A minibinder against an ASCH domain-containing protein

The surface we are looking at belongs to an ASCH domain-containing protein from Enterococcaceae. It is a patchwork of helices, loops and short stretches of strand, where aromatic and aliphatic side chains lie among charged and polar ones. Our binder has 63 residues, arranged as two helices and a short tail.

The target sequence: MTIEKYWQTFLEANNFPTETTYFESFYFGNSRESAEELLKLVLDGQKTATSSAQAEYQVSGTKEPQVGDYSIVTDFEGNPQCIIQTTEILKLPFKDMTYAICKLEGEDLTLKTWQEKHIAFFDAVGKQIGYTFSWDMIIIFEIFRVVYR

The starting binder: QNNMTEAERRRAITEAELRRAQEELRRVRADPSLSPEERKRQRKRLAREIIELMRRLFGFRLN

In silico complex, binder last:
């Protein structure tokens, strides 16, 4: 099933207007194995949050995620698997992240592991699109729930 | 003969588009004929394109 067909099926099932849009589609992780594991955590209720850098939206001129936004989570091949809705947004400097917050992403056992992985990730992304990782940079932390499967 | 699935074909096209956008960004950064404002505008446009392509290929959400 295509992403567009899956989206329209969701809209019909909930009597939403056909012109209703979603924010983005993506899989979590950076490999087939991590995408499968993270998707399982989402569907099992263990993973209820995700992080992005505010700098991404600033350098691209795109809209930041907002409470109420829908996103389509796919498998590694891009087949739609569920729809999540953003229920809360926290904005905080990277240096101010705590384990109480980042544990909601469902995978990391310590703040240090979360920090190390995200430093490497944001540094790599920043080099690709034109921002520089900094401990002061703003993280957009989205809390979400699964609303469709 | 081409035995690629449709998904594999879409991924290959997206990868090619990403490489072209990255190459163009390198050219924009190195082009002495661009004004600072024009360079900034082109970098923003290309960053948006690269982000959208990377989301299709890599998910762009680590956790």
């Amino acid at each position: 099933m295509t992403i567009e067909k899956y989206w329209q099926t969701f809209l019909e099932a909930n009597n939403f207007p056909t012109e209703t849009t979603y924010f983005e589609s993506f899989y979590f992780g950076n490999s087939r194995e991590s995408a499968e594991e993270l998707l399982k955590l989402v569907l099992d209720g263990q993973k209820t949050a995700t992080s992005s850098a505010q700098a991404e939206y600033q350098v691209s001129g795109t809209k930041e995620p907002q409470v109420g936004d829908y996103s389509i989570v796919t498998d590694f091949e891009g087949n739609p698997q569920c729809i999540i809705q953003t229920t809360e947004i926290l904005k905080l400097p990277f240096k101010d992240m705590t384990y109480a917050i980042c544990k909601l992403e469902g995978e990391d056992l310590t703040l240090k592991t979360w920090q190390e992985k995200h430093i490497a990730f944001f540094d790599a992304v920043g080099k690709q699109i034109g921002y520089t990782f900094s401990w002061d940079m703003i993280i957009i932390f989205e809390i979400f729930r699964v609303v469709y499967r | 003969q081409n035995n690629m699935t449709e998904a594999e074909r879409r991924r290959a096209i997206t990868e090619a588009e990403l490489r072209r956008a990255q190459e163009e960004l390198r050219r924009v950064r190195a082009d002495p004929s661009l004004s600072p404002e024009e360079r900034k505008r082109q970098r923003k446009r290309l960053a948006r394109e690269i982000i959208e392509l990377m989301r299709r290929l890599f998910g762009f959400r680590l956790n």

All the structures and outcomes here are computed, by comparing predicted interfaces, and none is measured. Each candidate carries one binder mutation and is judged against the parent sequence, meaning the best design so far. At the outset, the prediction cannot place the binder on the target with any confidence.

1. We begin at the tip of the tail with N63T, on a residue that has no reliable contacts. The candidate scores level with the parent sequence. Trading one small polar side chain for another leaves the placement uncertain, and we keep asparagine.

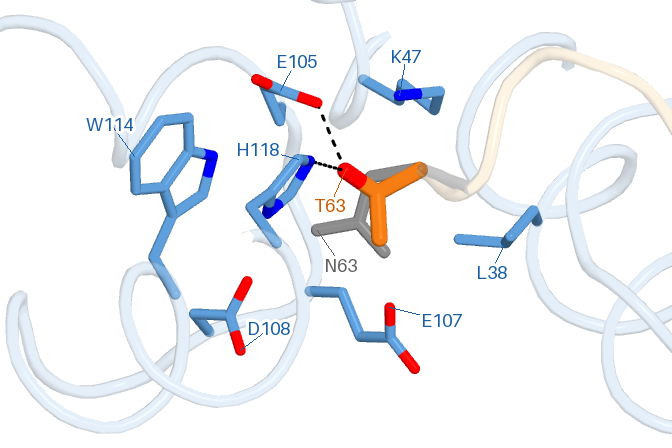
N63T near target residues including E107, W114 and H118, with the old side chain in gray, the new one in orange and the target's residues in blue. In every panel, a dashed line is a polar contact in that particular model; a bond that most other predictions lack is treated as absent in the text.

2. I51V removes a methyl group in the second helix, where we cannot assign the isoleucine a partner. The predicted effect is neutral. The binder still has no settled position, so we learn little about the size needed here.

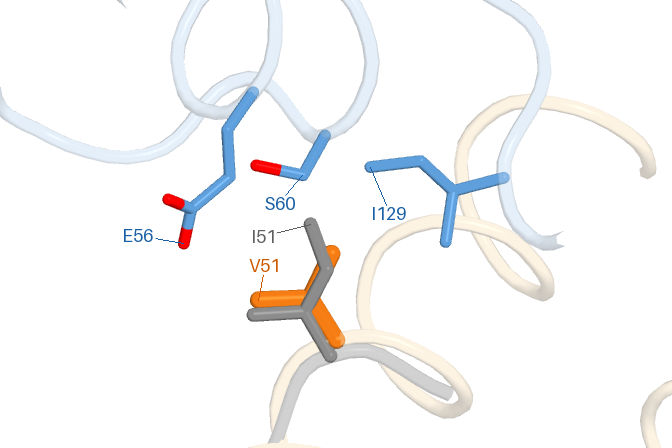
I51V with target residues E56, S60 and I129.

3. In the first helix, A12R replaces an alanine of unknown contacts with a long, positive side chain. This candidate also ties with the parent sequence. The arginine finds no lasting partner on the target, which may be why it adds nothing.

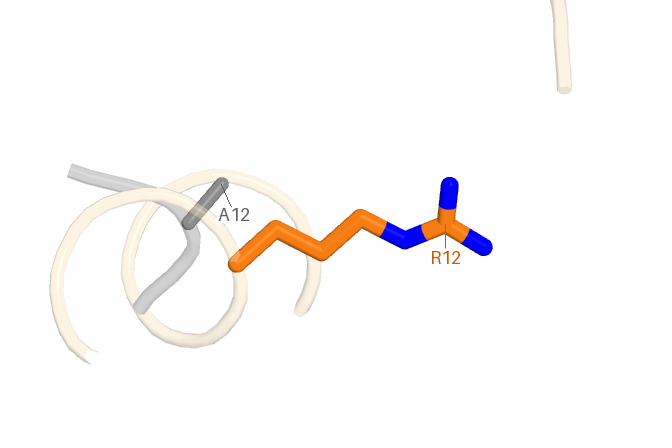
A12R, with no target residue close enough to be drawn.

4. R43T takes a charge off the second helix, at an arginine with no established partner. The prediction is essentially unchanged. The docking remains ambiguous, and arginine stays.

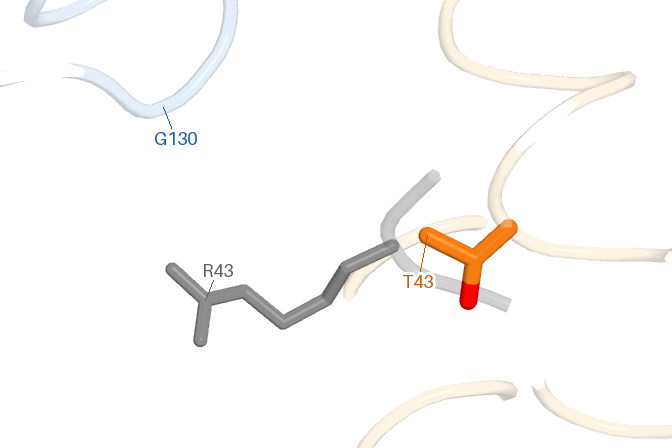
R43T with target residue G130.

5. I50P puts proline into the middle of the second helix, replacing an isoleucine whose contacts are unresolved. The candidate scores below the parent sequence. We still have no trustworthy interface to inspect, but proline lacks the backbone NH that a helix needs, so a disturbed helix is the likely cause.

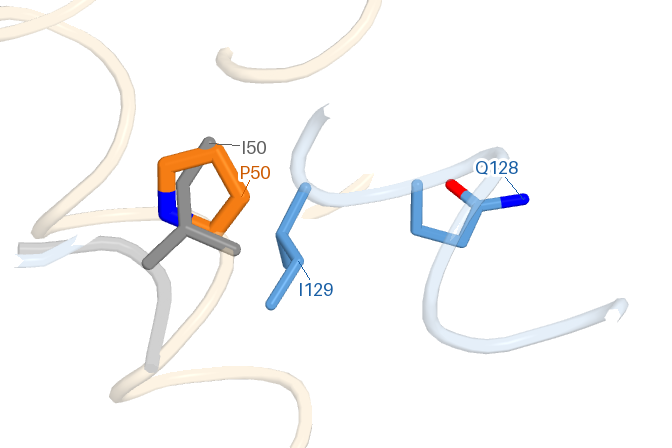
I50P with target residues Q128 and I129.

6. F58Y adds a hydroxyl to a ring at the end of the second helix, again without known contacts. The candidate is neither a better nor a poorer predicted binder. Its position on the target is just as doubtful, and we keep phenylalanine.

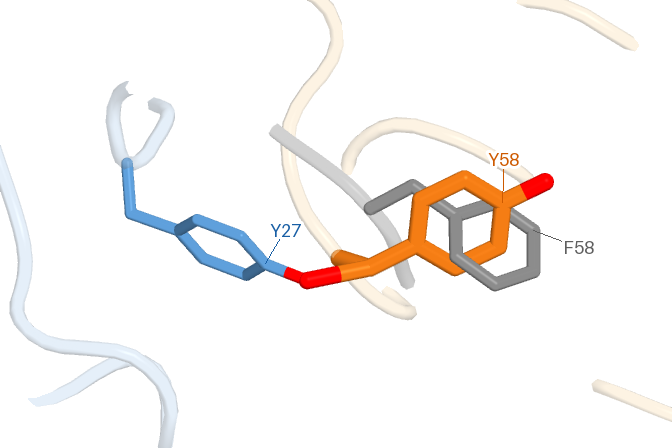
F58Y with target residue Y27.

7. F60P exchanges a ring in the tail, with no dependable partner, for proline. The two sequences score about the same, and neither docks convincingly. A loop may simply accommodate proline more easily than a helix does.

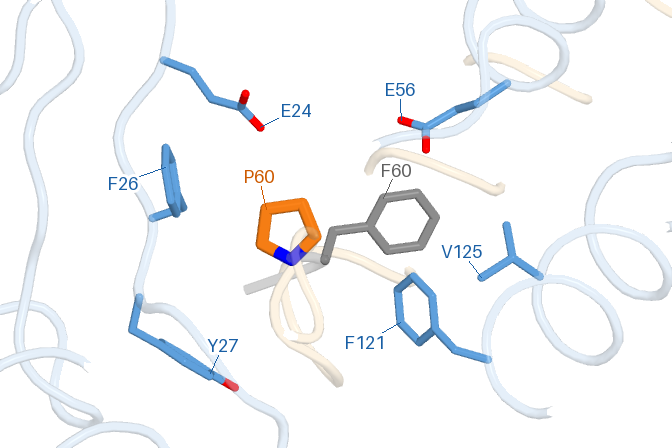
F60P with target residues including Y27, E56, F121 and V125.

8. F60W enlarges that same unplaced ring. The predicted effect is negligible. The tryptophan does lie against target E56 and V125, and hydrogen-bonds to E56, but these contacts bring no overall gain and the mutation is left behind.

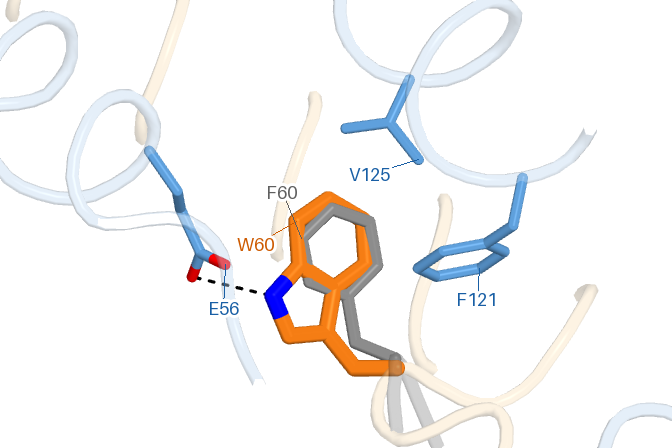
F60W with target residues E56, F121 and V125.

9. R55M swaps an arginine in the second helix, whose partners we cannot yet identify, for an uncharged chain. The candidate scores on a par with the parent sequence. Since neither is reliably docked, the tie says little about the value of the charge.

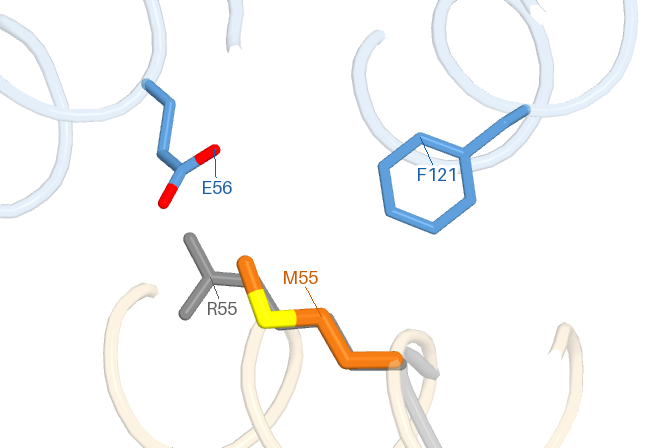
R55M with target residues E56 and F121, the old binder laid onto the new pose.

10. R10F puts an aromatic ring early in the first helix, in place of an arginine with no defined contacts. The candidate is a far better predicted binder and becomes the parent sequence. The binder now has a definite position, with F10 resting against target N30 and F76. A flat, nonpolar ring plausibly suits the neighboring phenylalanine better than a flexible, charged chain does, and anchors this end of the helix.

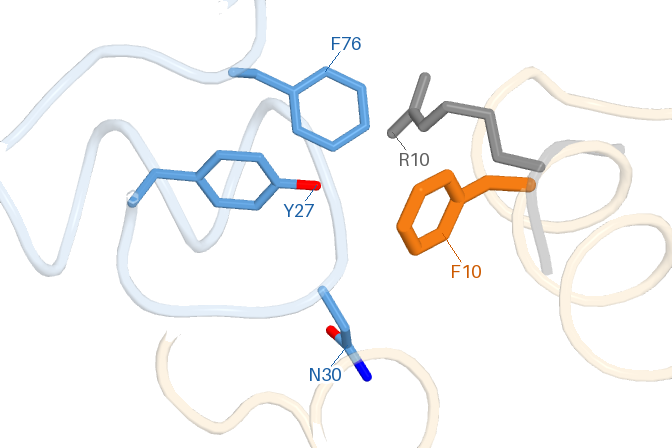
R10F with target residues Y27, N30 and F76, the old binder laid onto the new pose.

11. We meet F58Y again, now with the phenylalanine nestled against A120, F121 and A124 on a target helix. The candidate scores far below the parent sequence. Y58 loses those contacts and instead makes a hydrogen bond involving the backbone with target Y27. The hydroxyl probably fits poorly on that nonpolar patch. Notice that the same mutation looked harmless when there was no settled interface to disrupt.

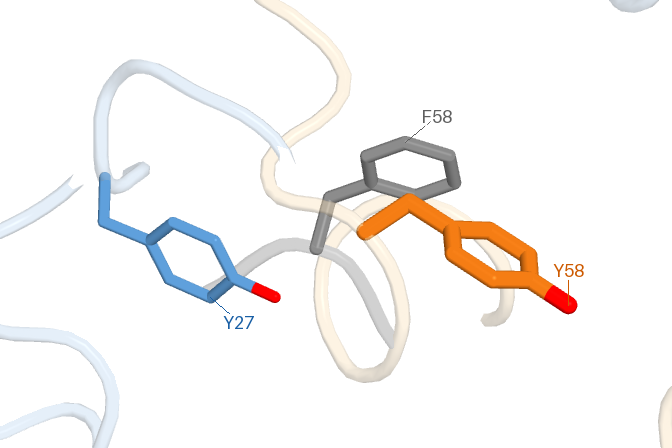
F58Y with target residue Y27, the old binder laid onto the new pose.

12. K44Q changes a lysine in the second helix that touches target S60 and G61. The predicted effect is positive, and we carry the mutation forward alongside R10F. Glutamine keeps the contact with S60 and gives up G61. A shorter, neutral side chain may sit more comfortably here, although the contacts alone do not explain the gain.

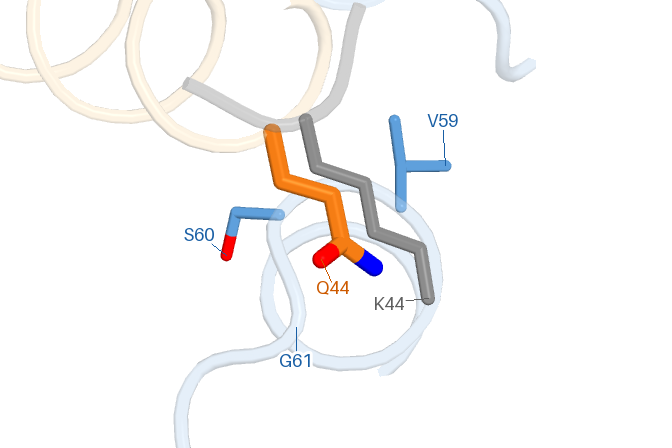
K44Q with target residues V59, S60 and G61.

13. One turn along, A47I enlarges an alanine that sits against target S60 and I129. It is predicted to destabilize the complex severely. Isoleucine touches the same residues, and binder M54 and N63 pick up target Q128 and E107. But binder Q22 loses target Q128, binder Q44 loses target S60, and binder L62 loses its backbone hydrogen bond to target Y27. The extra bulk seems to wedge apart a close fit.

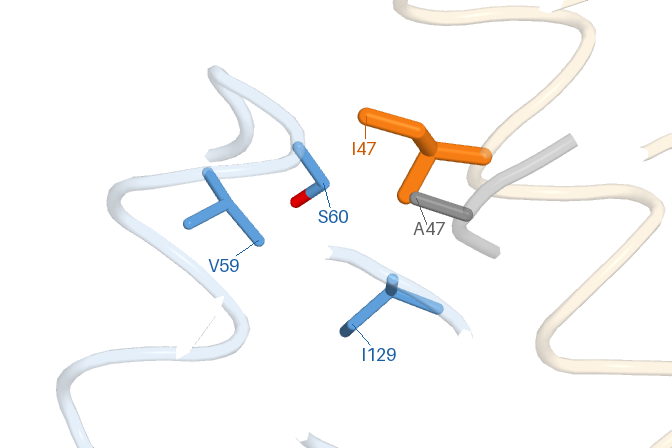
A47I with target residues V59, S60 and I129.

14. R55D reverses the charge of an arginine that forms a salt bridge with target E56 and leans on target F121. The candidate is a much poorer predicted binder. Aspartate only grazes target Y27, and the binder shifts. Some contacts form elsewhere, but binder F10 leaves target N30 and F76, and binder E6 loses its salt bridge to target R32. A short acid can replace neither the reach nor the charge of arginine, and E56 probably repels it.

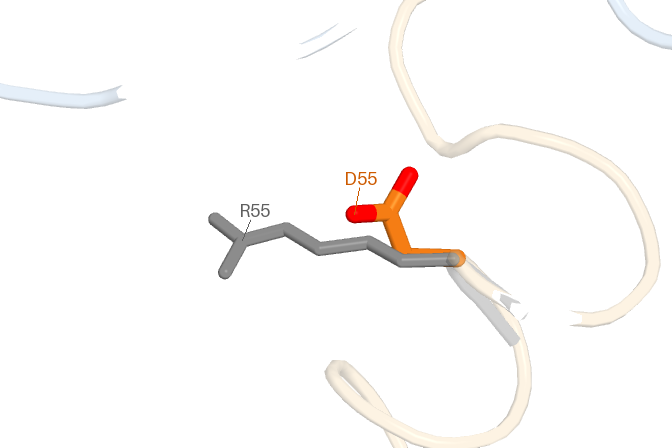
R55D, the old binder laid onto the new pose, with no target residue close enough to be drawn.

15. F58I substitutes a branched aliphatic side chain for the ring that meets target A120, F121 and A124. The predicted effect is strongly negative. Isoleucine merely brushes target Y27, G29 and N30. The binder moves, its R55 pairs with target E24, and its E6 and F10 lose their holds. Taken with the tyrosine result, this suggests that the patch needs both the shape and the nonpolar character of phenylalanine.

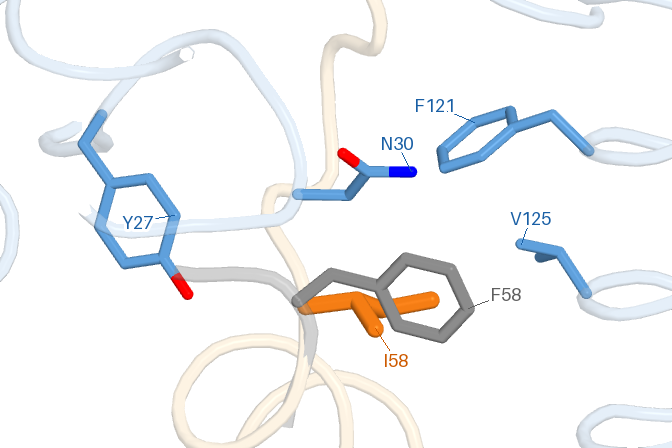
F58I with target residues Y27, N30, F121 and V125, the old binder laid onto the new pose.

16. R55L offers a neutral, hydrophobic alternative to the arginine that engages target E56 and F121. The candidate scores far below the parent sequence. Leucine makes no persistent contact, and the binder is displaced. In its tail, F60 leaves target K117 and H118, while L62 trades the backbone bond to target Y27 for contact with target F121. Both replacements tried in the docked binder remove the salt bridge, so that pairing likely helps hold the interface in register.

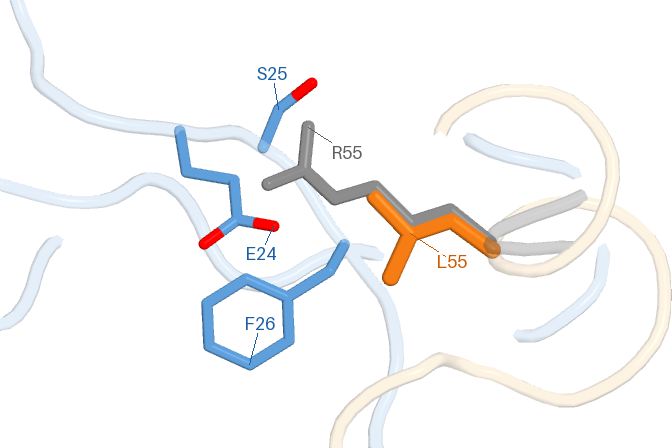
R55L with target residues E24, S25 and F26, the old binder laid onto the new pose.

17. L62S shrinks a tail residue that meets target Y27 through both nonpolar contact and a backbone-to-backbone hydrogen bond. It is predicted to stabilize the complex greatly, and it joins the parent sequence. Serine keeps only the hydrogen bond. Nearby, binder G59 gains a backbone bond with target G29 and binder R61 hydrogen-bonds to target Y57, although binder F58 slips off target A124. The smaller side chain apparently lets the tail lie closer along the target's loop.

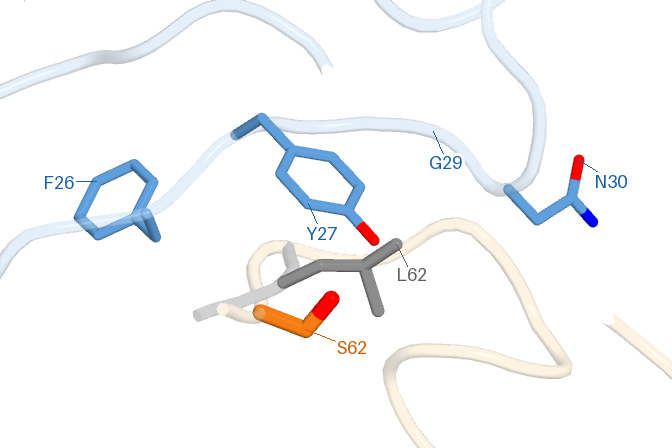
L62S with target residues F26, Y27, G29 and N30.

18. R29I replaces an arginine in the first helix that hydrogen-bonds to the backbone of target Q128. The prediction hardly moves. Isoleucine has no regular contact with the target, so that bond appears dispensable. With nothing gained, we keep arginine.

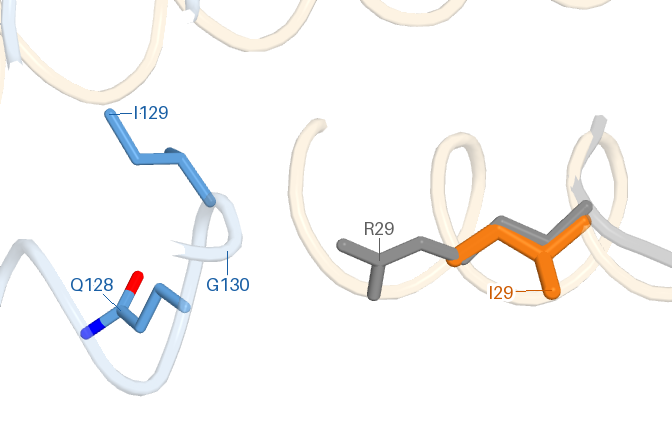
R29I with target residues Q128, I129 and G130.

The best design is therefore candidate 17, R10F/K44Q/L62S. It scores far above the starting binder, and its interface is predicted with confidence.

Its sequence: QNNMTEAERFRAITEAELRRAQEELRRVRADPSLSPEERKRQRQRLAREIIELMRRLFGFRSN

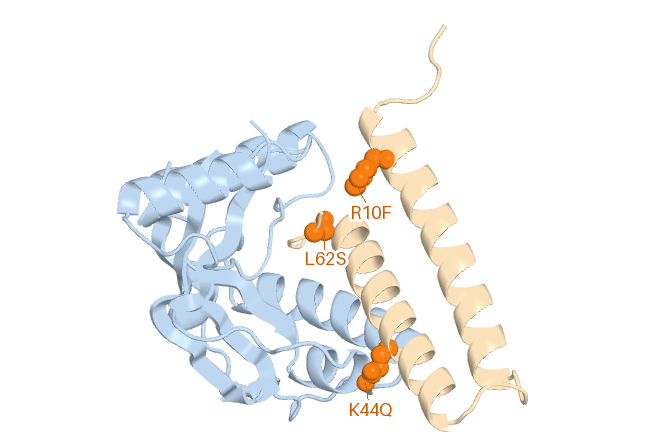
The whole final complex, with the target in pale blue, the binder in pale orange and the side chains that differ from the start as orange spheres.

So what does this target want from a binder? On the first helix, the predictions favor an aromatic ring at position 10, against target N30 and F76. On the second, they favor neutral glutamine over lysine at 44, a small residue at 47, arginine at 55 to pair with target E56, and phenylalanine at 58 against target A120 and F121. Binder I50, I51 and M54 add nonpolar contacts along the target stretch from A124 to I129, though these candidates do not establish the best side chains there.

In the tail, the predictions favor serine over leucine at 62, with the backbone hydrogen-bonded to target Y27 and G29. In that modelled arrangement, binder F60 meets target K117, H118 and F121, and binder R61 forms salt bridges with target E24 and E142, a role no mutation tested. The predictions argue against proline at 50, bulk at 47, loss of the positive charge at 55, and either a hydroxyl or a branched aliphatic replacement at 58.